User: A lysine on one strand stands out in this site, which is otherwise rich in threonines. The target is a T9SS type A sorting domain-containing protein from Ilyomonas limi, and the binder is a nanobody, numbered sequentially.

Target: MSWRYVKPDSVSVTQVPASKLTAPLSYSNNTFSIYPNPATAVLHIQNSGKATFILTDQSGKRLLTKTIEGNGDLNVANVPAGAYYITNATTKTTQKIVITK

Starting nanobody: QVKLQQSGGGLVQPGGSLRLSCAASESVVGIIIMGWYRQAPGNQRELVATIYRGLPPEYADSVKGRFTISRDNAKNTVYLQMNNLEPGDTAVYYCNLYSIDEYSGPREYWGQGTQVTVSS

A model of the two together, with the target as the first chain:
């Protein structure tokens, strides 16, 4: 569930039904894709425009940050195996990823 | 239920200063992004200033050198110091926090907004 406070003149409340298990996502205001997942050494990011991407562990500890315009890569070869989050800080969207060795 | 309480806005003459505050009602675990946004009537909301955890602040070009974002971790409060205000700075200002926590995942928090009016 996500929603936003906006002052009374432009209130926006979004209640997004979860759950689409297939083809995402032509609706997405989430404008980035990552692959592969699981990853071993490199995450490939597909994105439009300029954005800062932040890789964190599950507690929110920042491991990597990179500003990317359009498509780019994030080197995760030195990141230990485990589960992580990657966030587009411009759009405030986050995806889970798994890193394996 | 975390609430962000904003304060410090108001009416000011051009060239003046204001300091906006955004206090969280309780400690927020895992904050990775803090920011201030503004929206003038008829315009889209725009990013004014942001801090990514562990990095220096970033600013919109229109406010660089005049505005400063900062955080007091002990008070769970984010600030925006606004100097040399111009009529074009008139807007409702919103603070925003984005956090990641292993149990709840990503969460976004918005303050209620505060009006800043710079009248010539």

What surrounds that lysine?

Advisor: All structures and outcomes here are a model's predictions, plausible but unverified. The lysine is the target's Lys92. The nanobody's Tyr37 and Asn96 hydrogen-bond to it, while its Ile33, Tyr98 and Glu108 rest against it.

User: In the nanobody's CDR3, Ile100 contacts the target's Gly60 and Tyr85. How would I100L change the interaction?

Advisor: It is predicted to weaken it. The pose shifts, and leucine keeps the target's Tyr85 but trades Gly60 for Thr94. Isoleucine's branching probably fits this spot better.

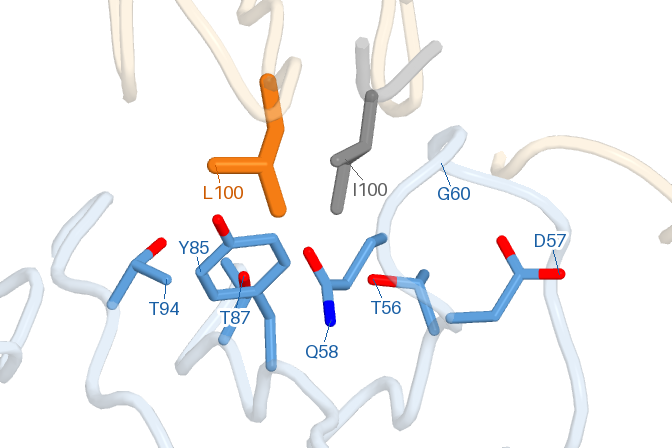
I100L near the target's Gly60, Tyr85 and Thr94, with the old side chain gray, the new one orange and target residues blue. Each close-up shows one of several predicted models, with close polar atoms joined by dashes; the text follows the consensus of the predictions, so the two can differ.

User: Ile33 contacts the target's Ile54, Ala89 and Lys92, and Tyr52 its Thr52, Ile54 and Ala89. Is I33D+Y52F+I100A stronger, weaker or unchanged?

Advisor: Much weaker, as modelled, with no reliable placement. Aspartate may be costly against that largely nonpolar patch, though the swaps can't be separated.

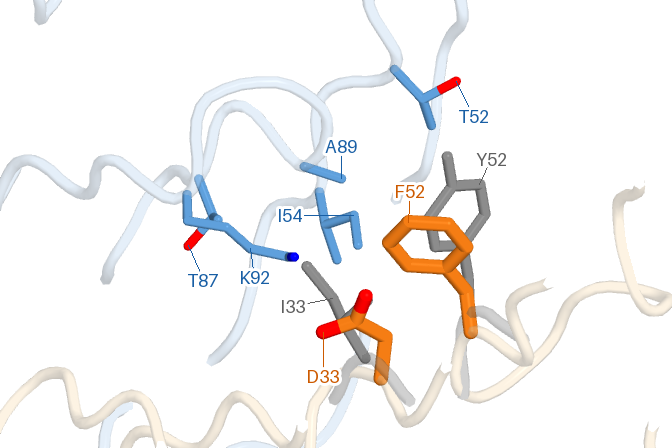
Y52F and I33D near the target's Ile54, Ala89 and Lys92.

User: Gly30 grazes the target's Ser59, Asp101 its Gln58 and Tyr85, and Gly105 its Tyr85. Would G30I+D101S+G105L be preferred?

Advisor: No, the start is predicted to bind far better. The variant finds no convincing pose, perhaps because bulky residues replace two loop glycines.

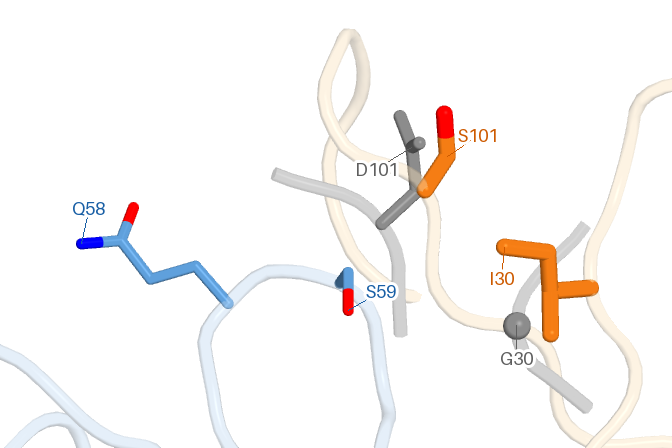
G30I and D101S near the target's Gln58 and Ser59.

User: Glu102 lies against the target's Gln58, their backbones hydrogen-bonded. Is Y52W+I100S+E102L+G105M predicted to bind more strongly?

Advisor: No, far more weakly, and its placement is uncertain. Tryptophan and methionine could crowd the interface, while serine gives up nonpolar surface.

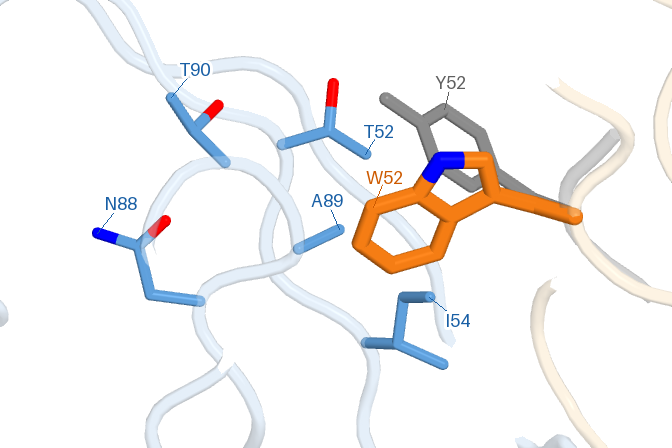
Y52W near the target's Thr52, Ile54 and Ala89.

User: How would Y52I+D101S+E102R, at positions facing the target's Ile54 patch and Gln58, change the interaction?

Advisor: It is predicted to strengthen it, becoming the best design so far. In a shifted pose, Ile52 keeps tyrosine's three partners, Arg102 keeps the backbone bond, and Pro106 gains the target's Tyr85. A compact hydrophobic residue may suit the patch, but no swap earns individual credit.

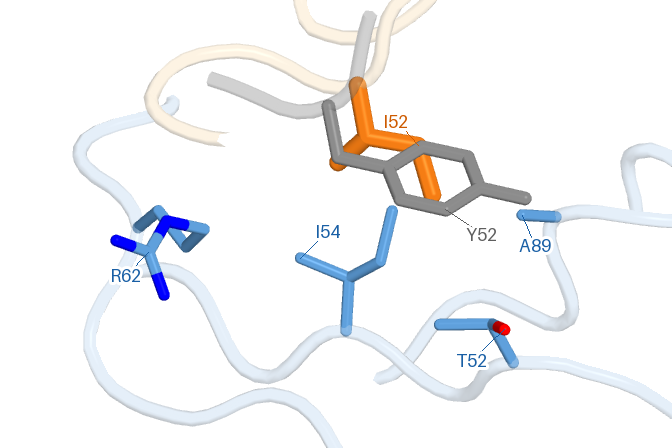
Y52I near the target's Thr52, Ile54 and Ala89.

User: Building on that, Glu108 lies along the target's Lys92 and Arg102 bonds to its Gln58. Where does G30T+R102N+G105L+E108L fall: stronger, weaker or unchanged?

Advisor: Far weaker in the prediction, with no dependable pose. Losing an acid beside the lysine could hurt, as could replacing either glycine.

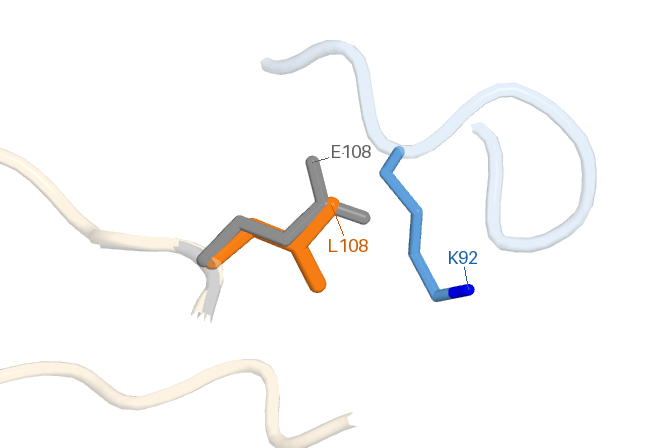
E108L beside the target's Lys92.

User: Tyr98 contacts the target's Thr87 and Lys92 and hydrogen-bonds to its Thr94. Would G30K+Y98L+G105E be preferred?

Advisor: No, the best design so far is expected to bind much better. The variant's position is unresolved. Leucine lacks tyrosine's ring and hydroxyl, though both glycines change too.

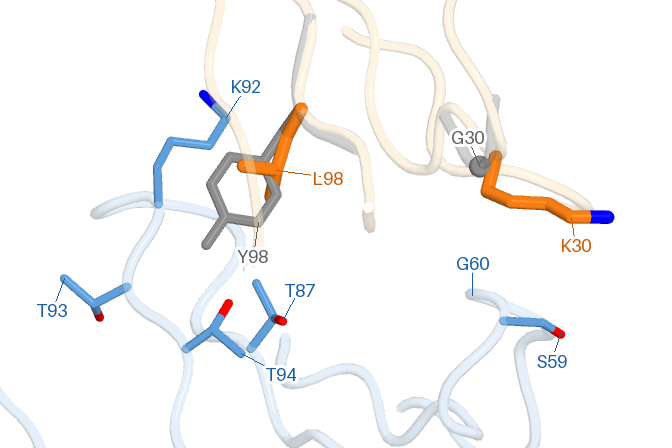
Y98L and G30K near the target's Ser59, Thr87, Lys92 and Thr94.

User: Pro106 sits against the target's Tyr85 and Thr94, and Ile100 also meets that tyrosine. Is I100V+G105D+P106I predicted to bind more strongly?

Advisor: No, much more weakly, without a credible pose. Replacing a glycine-proline pair plausibly reshapes CDR3.

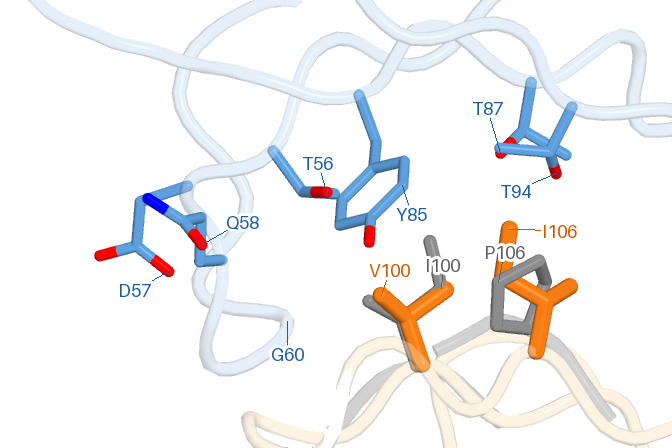
I100V and P106I near the target's Gly60, Tyr85 and Thr94.

User: In CDR2, Gly54 brushes the target's Arg62 and Leu55 contacts its Thr65. How would I33L+G54R+L55P+Y98F change the interaction?

Advisor: It is predicted to weaken it greatly, leaving no clear placement. Arg54 could repel the target's arginine, and Phe98 cannot make tyrosine's side-chain hydrogen bond.

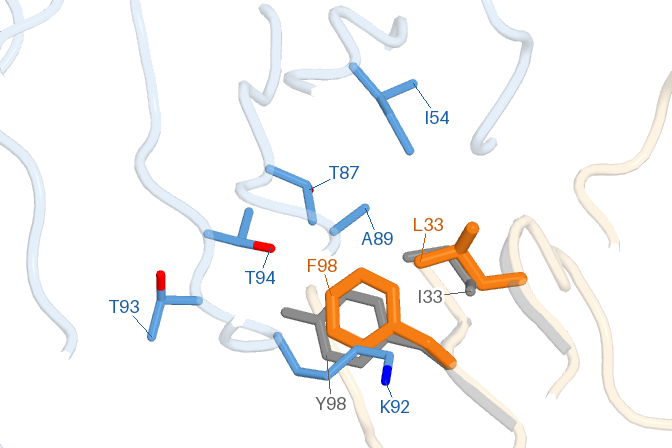
I33L and Y98F near the target's Ile54, Lys92 and Thr94.

User: Ile32 rests on the target's Gly60 and Thr87, while Pro56 has no lasting contact. Is I32N+P56E+G105L stronger, weaker or unchanged?

Advisor: Much weaker, by prediction, with the pose in doubt. Polar asparagine may replace isoleucine's packing poorly, but the Gly105 swap clouds that reading.

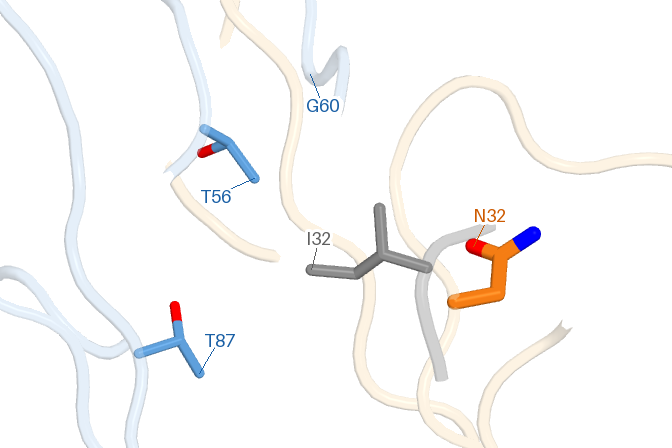
I32N near the target's Gly60 and Thr87.

User: Arg53 hydrogen-bonds through its backbone to the target's Arg62. Would R53D be preferred?

Advisor: Yes, it is predicted to bind better, and is carried forward. The pose shifts and the backbone bond stays. No salt bridge appears, so the gain probably comes from replacing a positive charge with a negative one near the target's arginine.

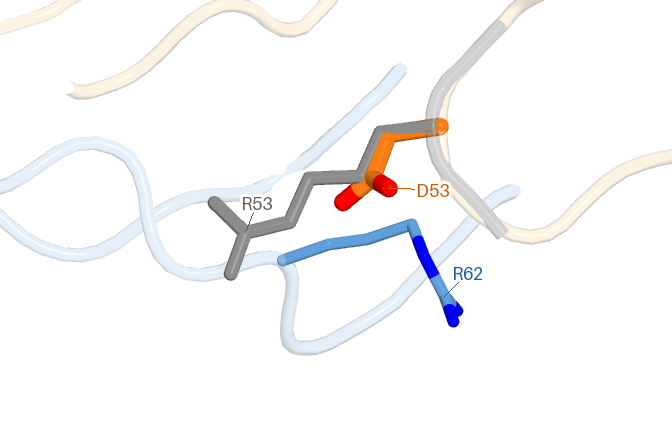
R53D beside the target's Arg62.

User: Gly105 only skims the target's Tyr85. Is G105A predicted to bind more strongly?

Advisor: No, far more weakly, with no trustworthy pose from one added methyl group. The loop may need glycine's backbone freedom or lack room for a side chain. Either would fit every earlier design that replaces it.

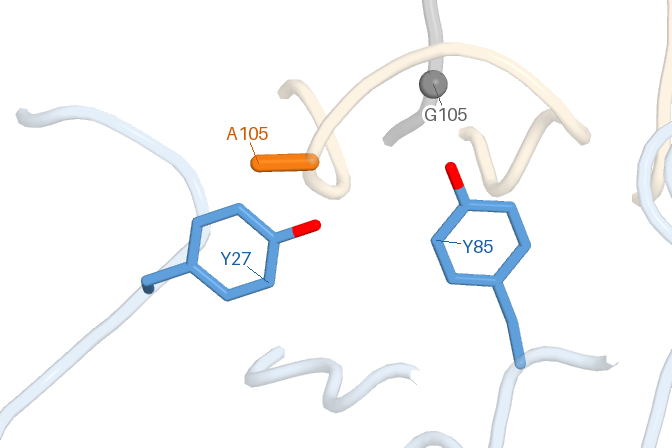
G105A near the target's Tyr27 and Tyr85.

User: Gly30 now grazes the target's Ser59 and Gly60, and Ser101 its Gln58 and Ser59. How would G30P+I52S+Y98R+S101G change the interaction?

Advisor: It is expected to weaken it sharply, and the nanobody can't be reliably placed. Ser52 sheds nonpolar surface, and Arg98 may bring like charge toward the target's Lys92.

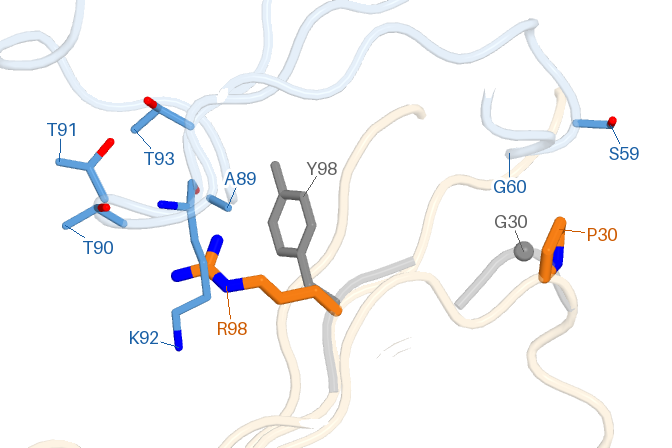
Y98R and G30P near the target's Ser59, Gly60 and Lys92.

User: Ile32 and Tyr98 share the target's Thr87, and Leu55 meets its Thr65. Is I32L+L55Y+Y98W stronger, weaker or unchanged?

Advisor: Far weaker, as computed, with no settled pose. The swaps preserve hydrophobic character, so shape or size may be the problem.

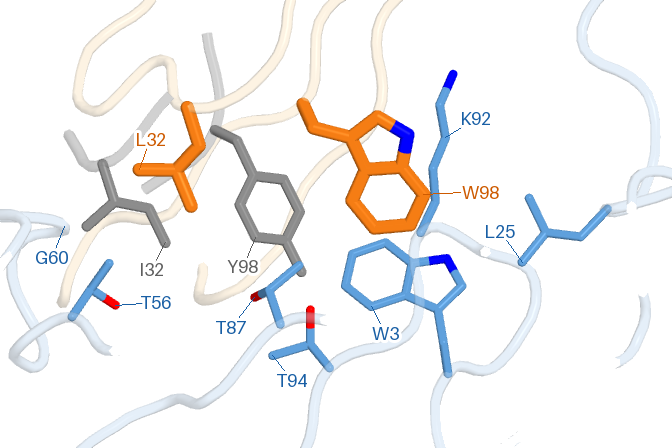
Y98W and I32L near the target's Gly60, Thr87 and Lys92.

User: Val29, Met34 and Tyr103 make no lasting contact, while Leu55 touches the target's Thr65. Would V29S+M34E+L55D+Y103E be preferred?

Advisor: Yes, it is predicted to bind better and becomes the best design so far. The pose shifts, Asp55 forms a salt bridge with the target's Arg62, and framework Tyr94 reaches the target's Pro8. The bridge is a likely contributor, though the other three swaps, still out of contact, could act indirectly.

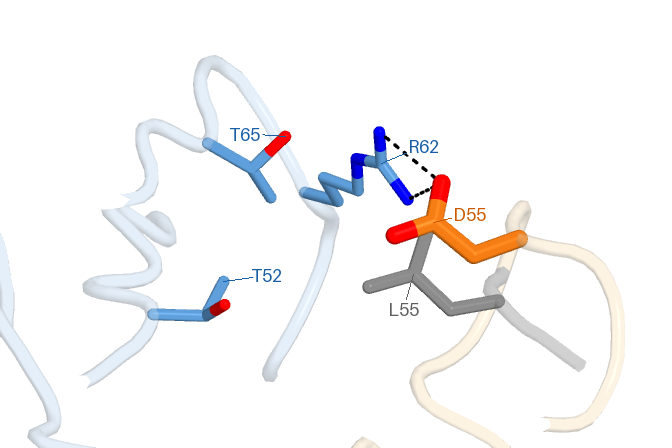
L55D near the target's Arg62 and Thr65.

User: Ile100 still contacts the target's Gly60 and Tyr85, while Arg107 and Tyr109 have no steady partners. Is I100V+R107Y+Y109V predicted to bind more strongly?

Advisor: No, much more weakly. Val100 keeps both partners and adds the target's Gln58, but the pose moves. Ile32 loses the target's Gly60, and Ile33 its Ile54 and Lys92. Those CDR1 losses probably outweigh the gain.

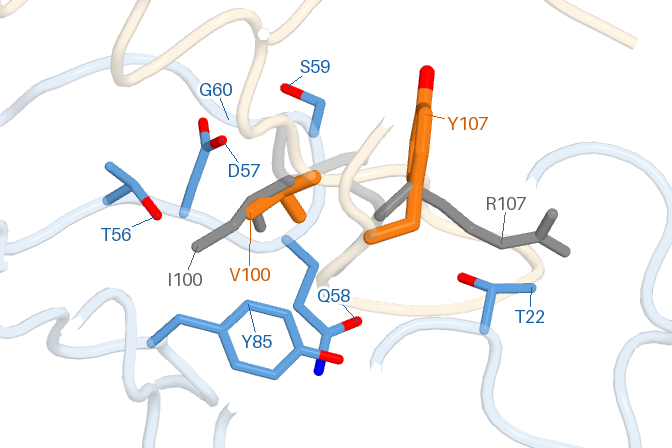
I100V and R107Y, with the target's Gln58, Gly60 and Tyr85.

User: Gly54 remains beside the target's Arg62, and Tyr98 against its Thr87, Lys92 and Thr94. How would G30V+G54Q+Y98T+S101Y change the interaction?

Advisor: It is predicted to weaken it greatly, with no believable placement. Threonine is probably too short to span tyrosine's partners, and two glycines go as well.

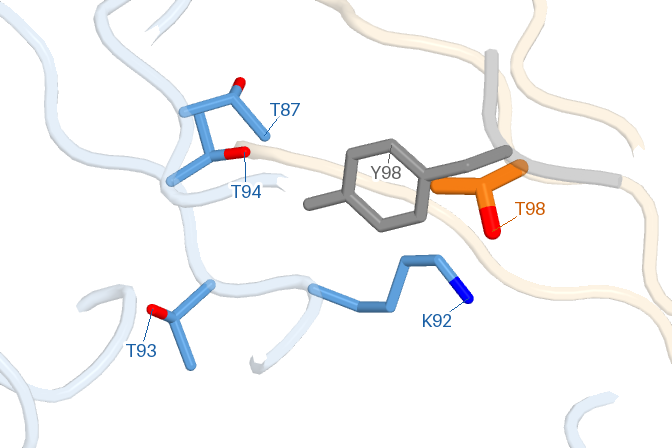
Y98T near the target's Thr87, Lys92 and Thr94.

User: Pro106 contacts the target's Tyr85 and Thr94. Is P106L stronger, weaker or unchanged?

Advisor: Far weaker, in the prediction. The pose shifts and leucine keeps only the target's Thr94. Ile33 also loses the target's Lys92, and Tyr94 its Pro8. Proline's ring likely both braces CDR3 and fits against the target's tyrosine.

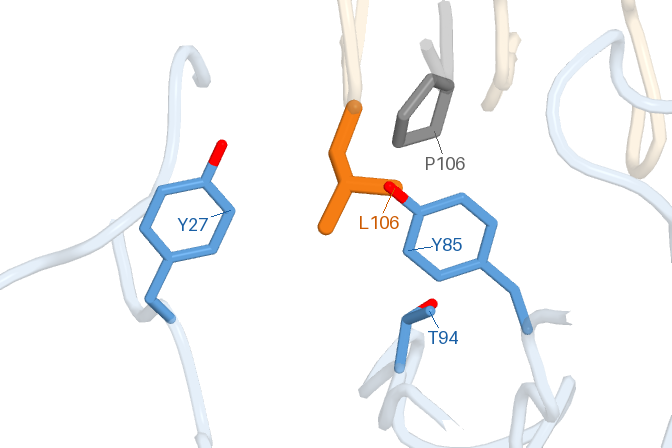
P106L near the target's Tyr85 and Thr94.

User: Tyr109 has no stable contact with the target. Would Y109F be preferred?

Advisor: No, the two are predicted to bind about equally, so tyrosine stays. The pose shifts, but phenylalanine finds no steady partner either, suggesting the hydroxyl matters little.

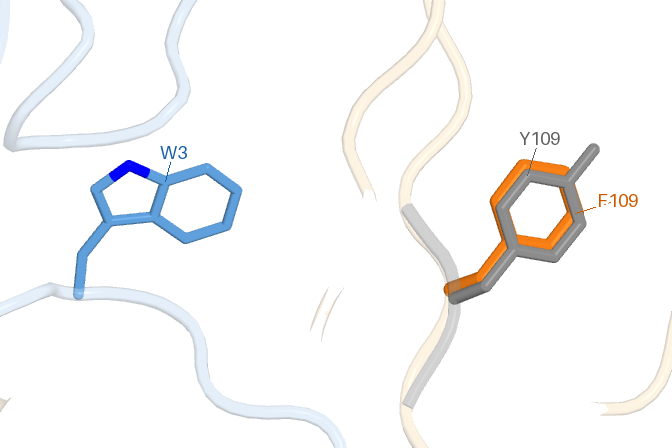
Y109F, with the target's Trp3.

User: Which design is best overall?

Advisor: The one carrying V29S+M34E+Y52I+R53D+L55D+D101S+E102R+Y103E. It is predicted to bind far better than the start, with a confidently modelled interface.

Final nanobody: QVKLQQSGGGLVQPGGSLRLSCAASESVSGIIIEGWYRQAPGNQRELVATIIDGDPPEYADSVKGRFTISRDNAKNTVYLQMNNLEPGDTAVYYCNLYSISRESGPREYWGQGTQVTVSS

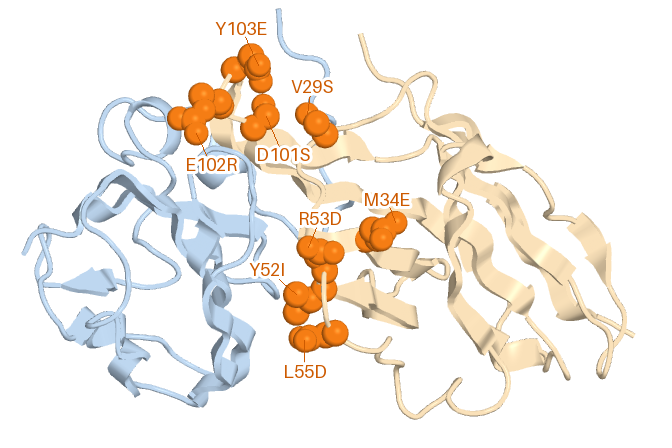
The final complex, with the target pale blue, the binder pale orange and side chains differing from the start as orange spheres.

User: What does this target want from a binder?

Advisor: The predictions favor surrounding the target's Lys92 with hydrogen bonds from Tyr37 and Asn96, Tyr98's ring, and a salt bridge from Glu108. They favor isoleucines at 32 and 100 against the target's Gly60, Thr87 and Tyr85, and at 33 and 52 against its Ile54 and Ala89. Near the target's Arg62, they favor aspartates at 53 and 55. In CDR3, Gly105 and Pro106 appear to hold the shape, while position 102 bonds through its backbone to the target's Gln58.

They disfavor arginine at 53, leucine at 100 or 106, and even alanine at 105. Replacing Gly30, Ile32, Ile33 or Tyr98 also looks risky, though those positions only ever change alongside others.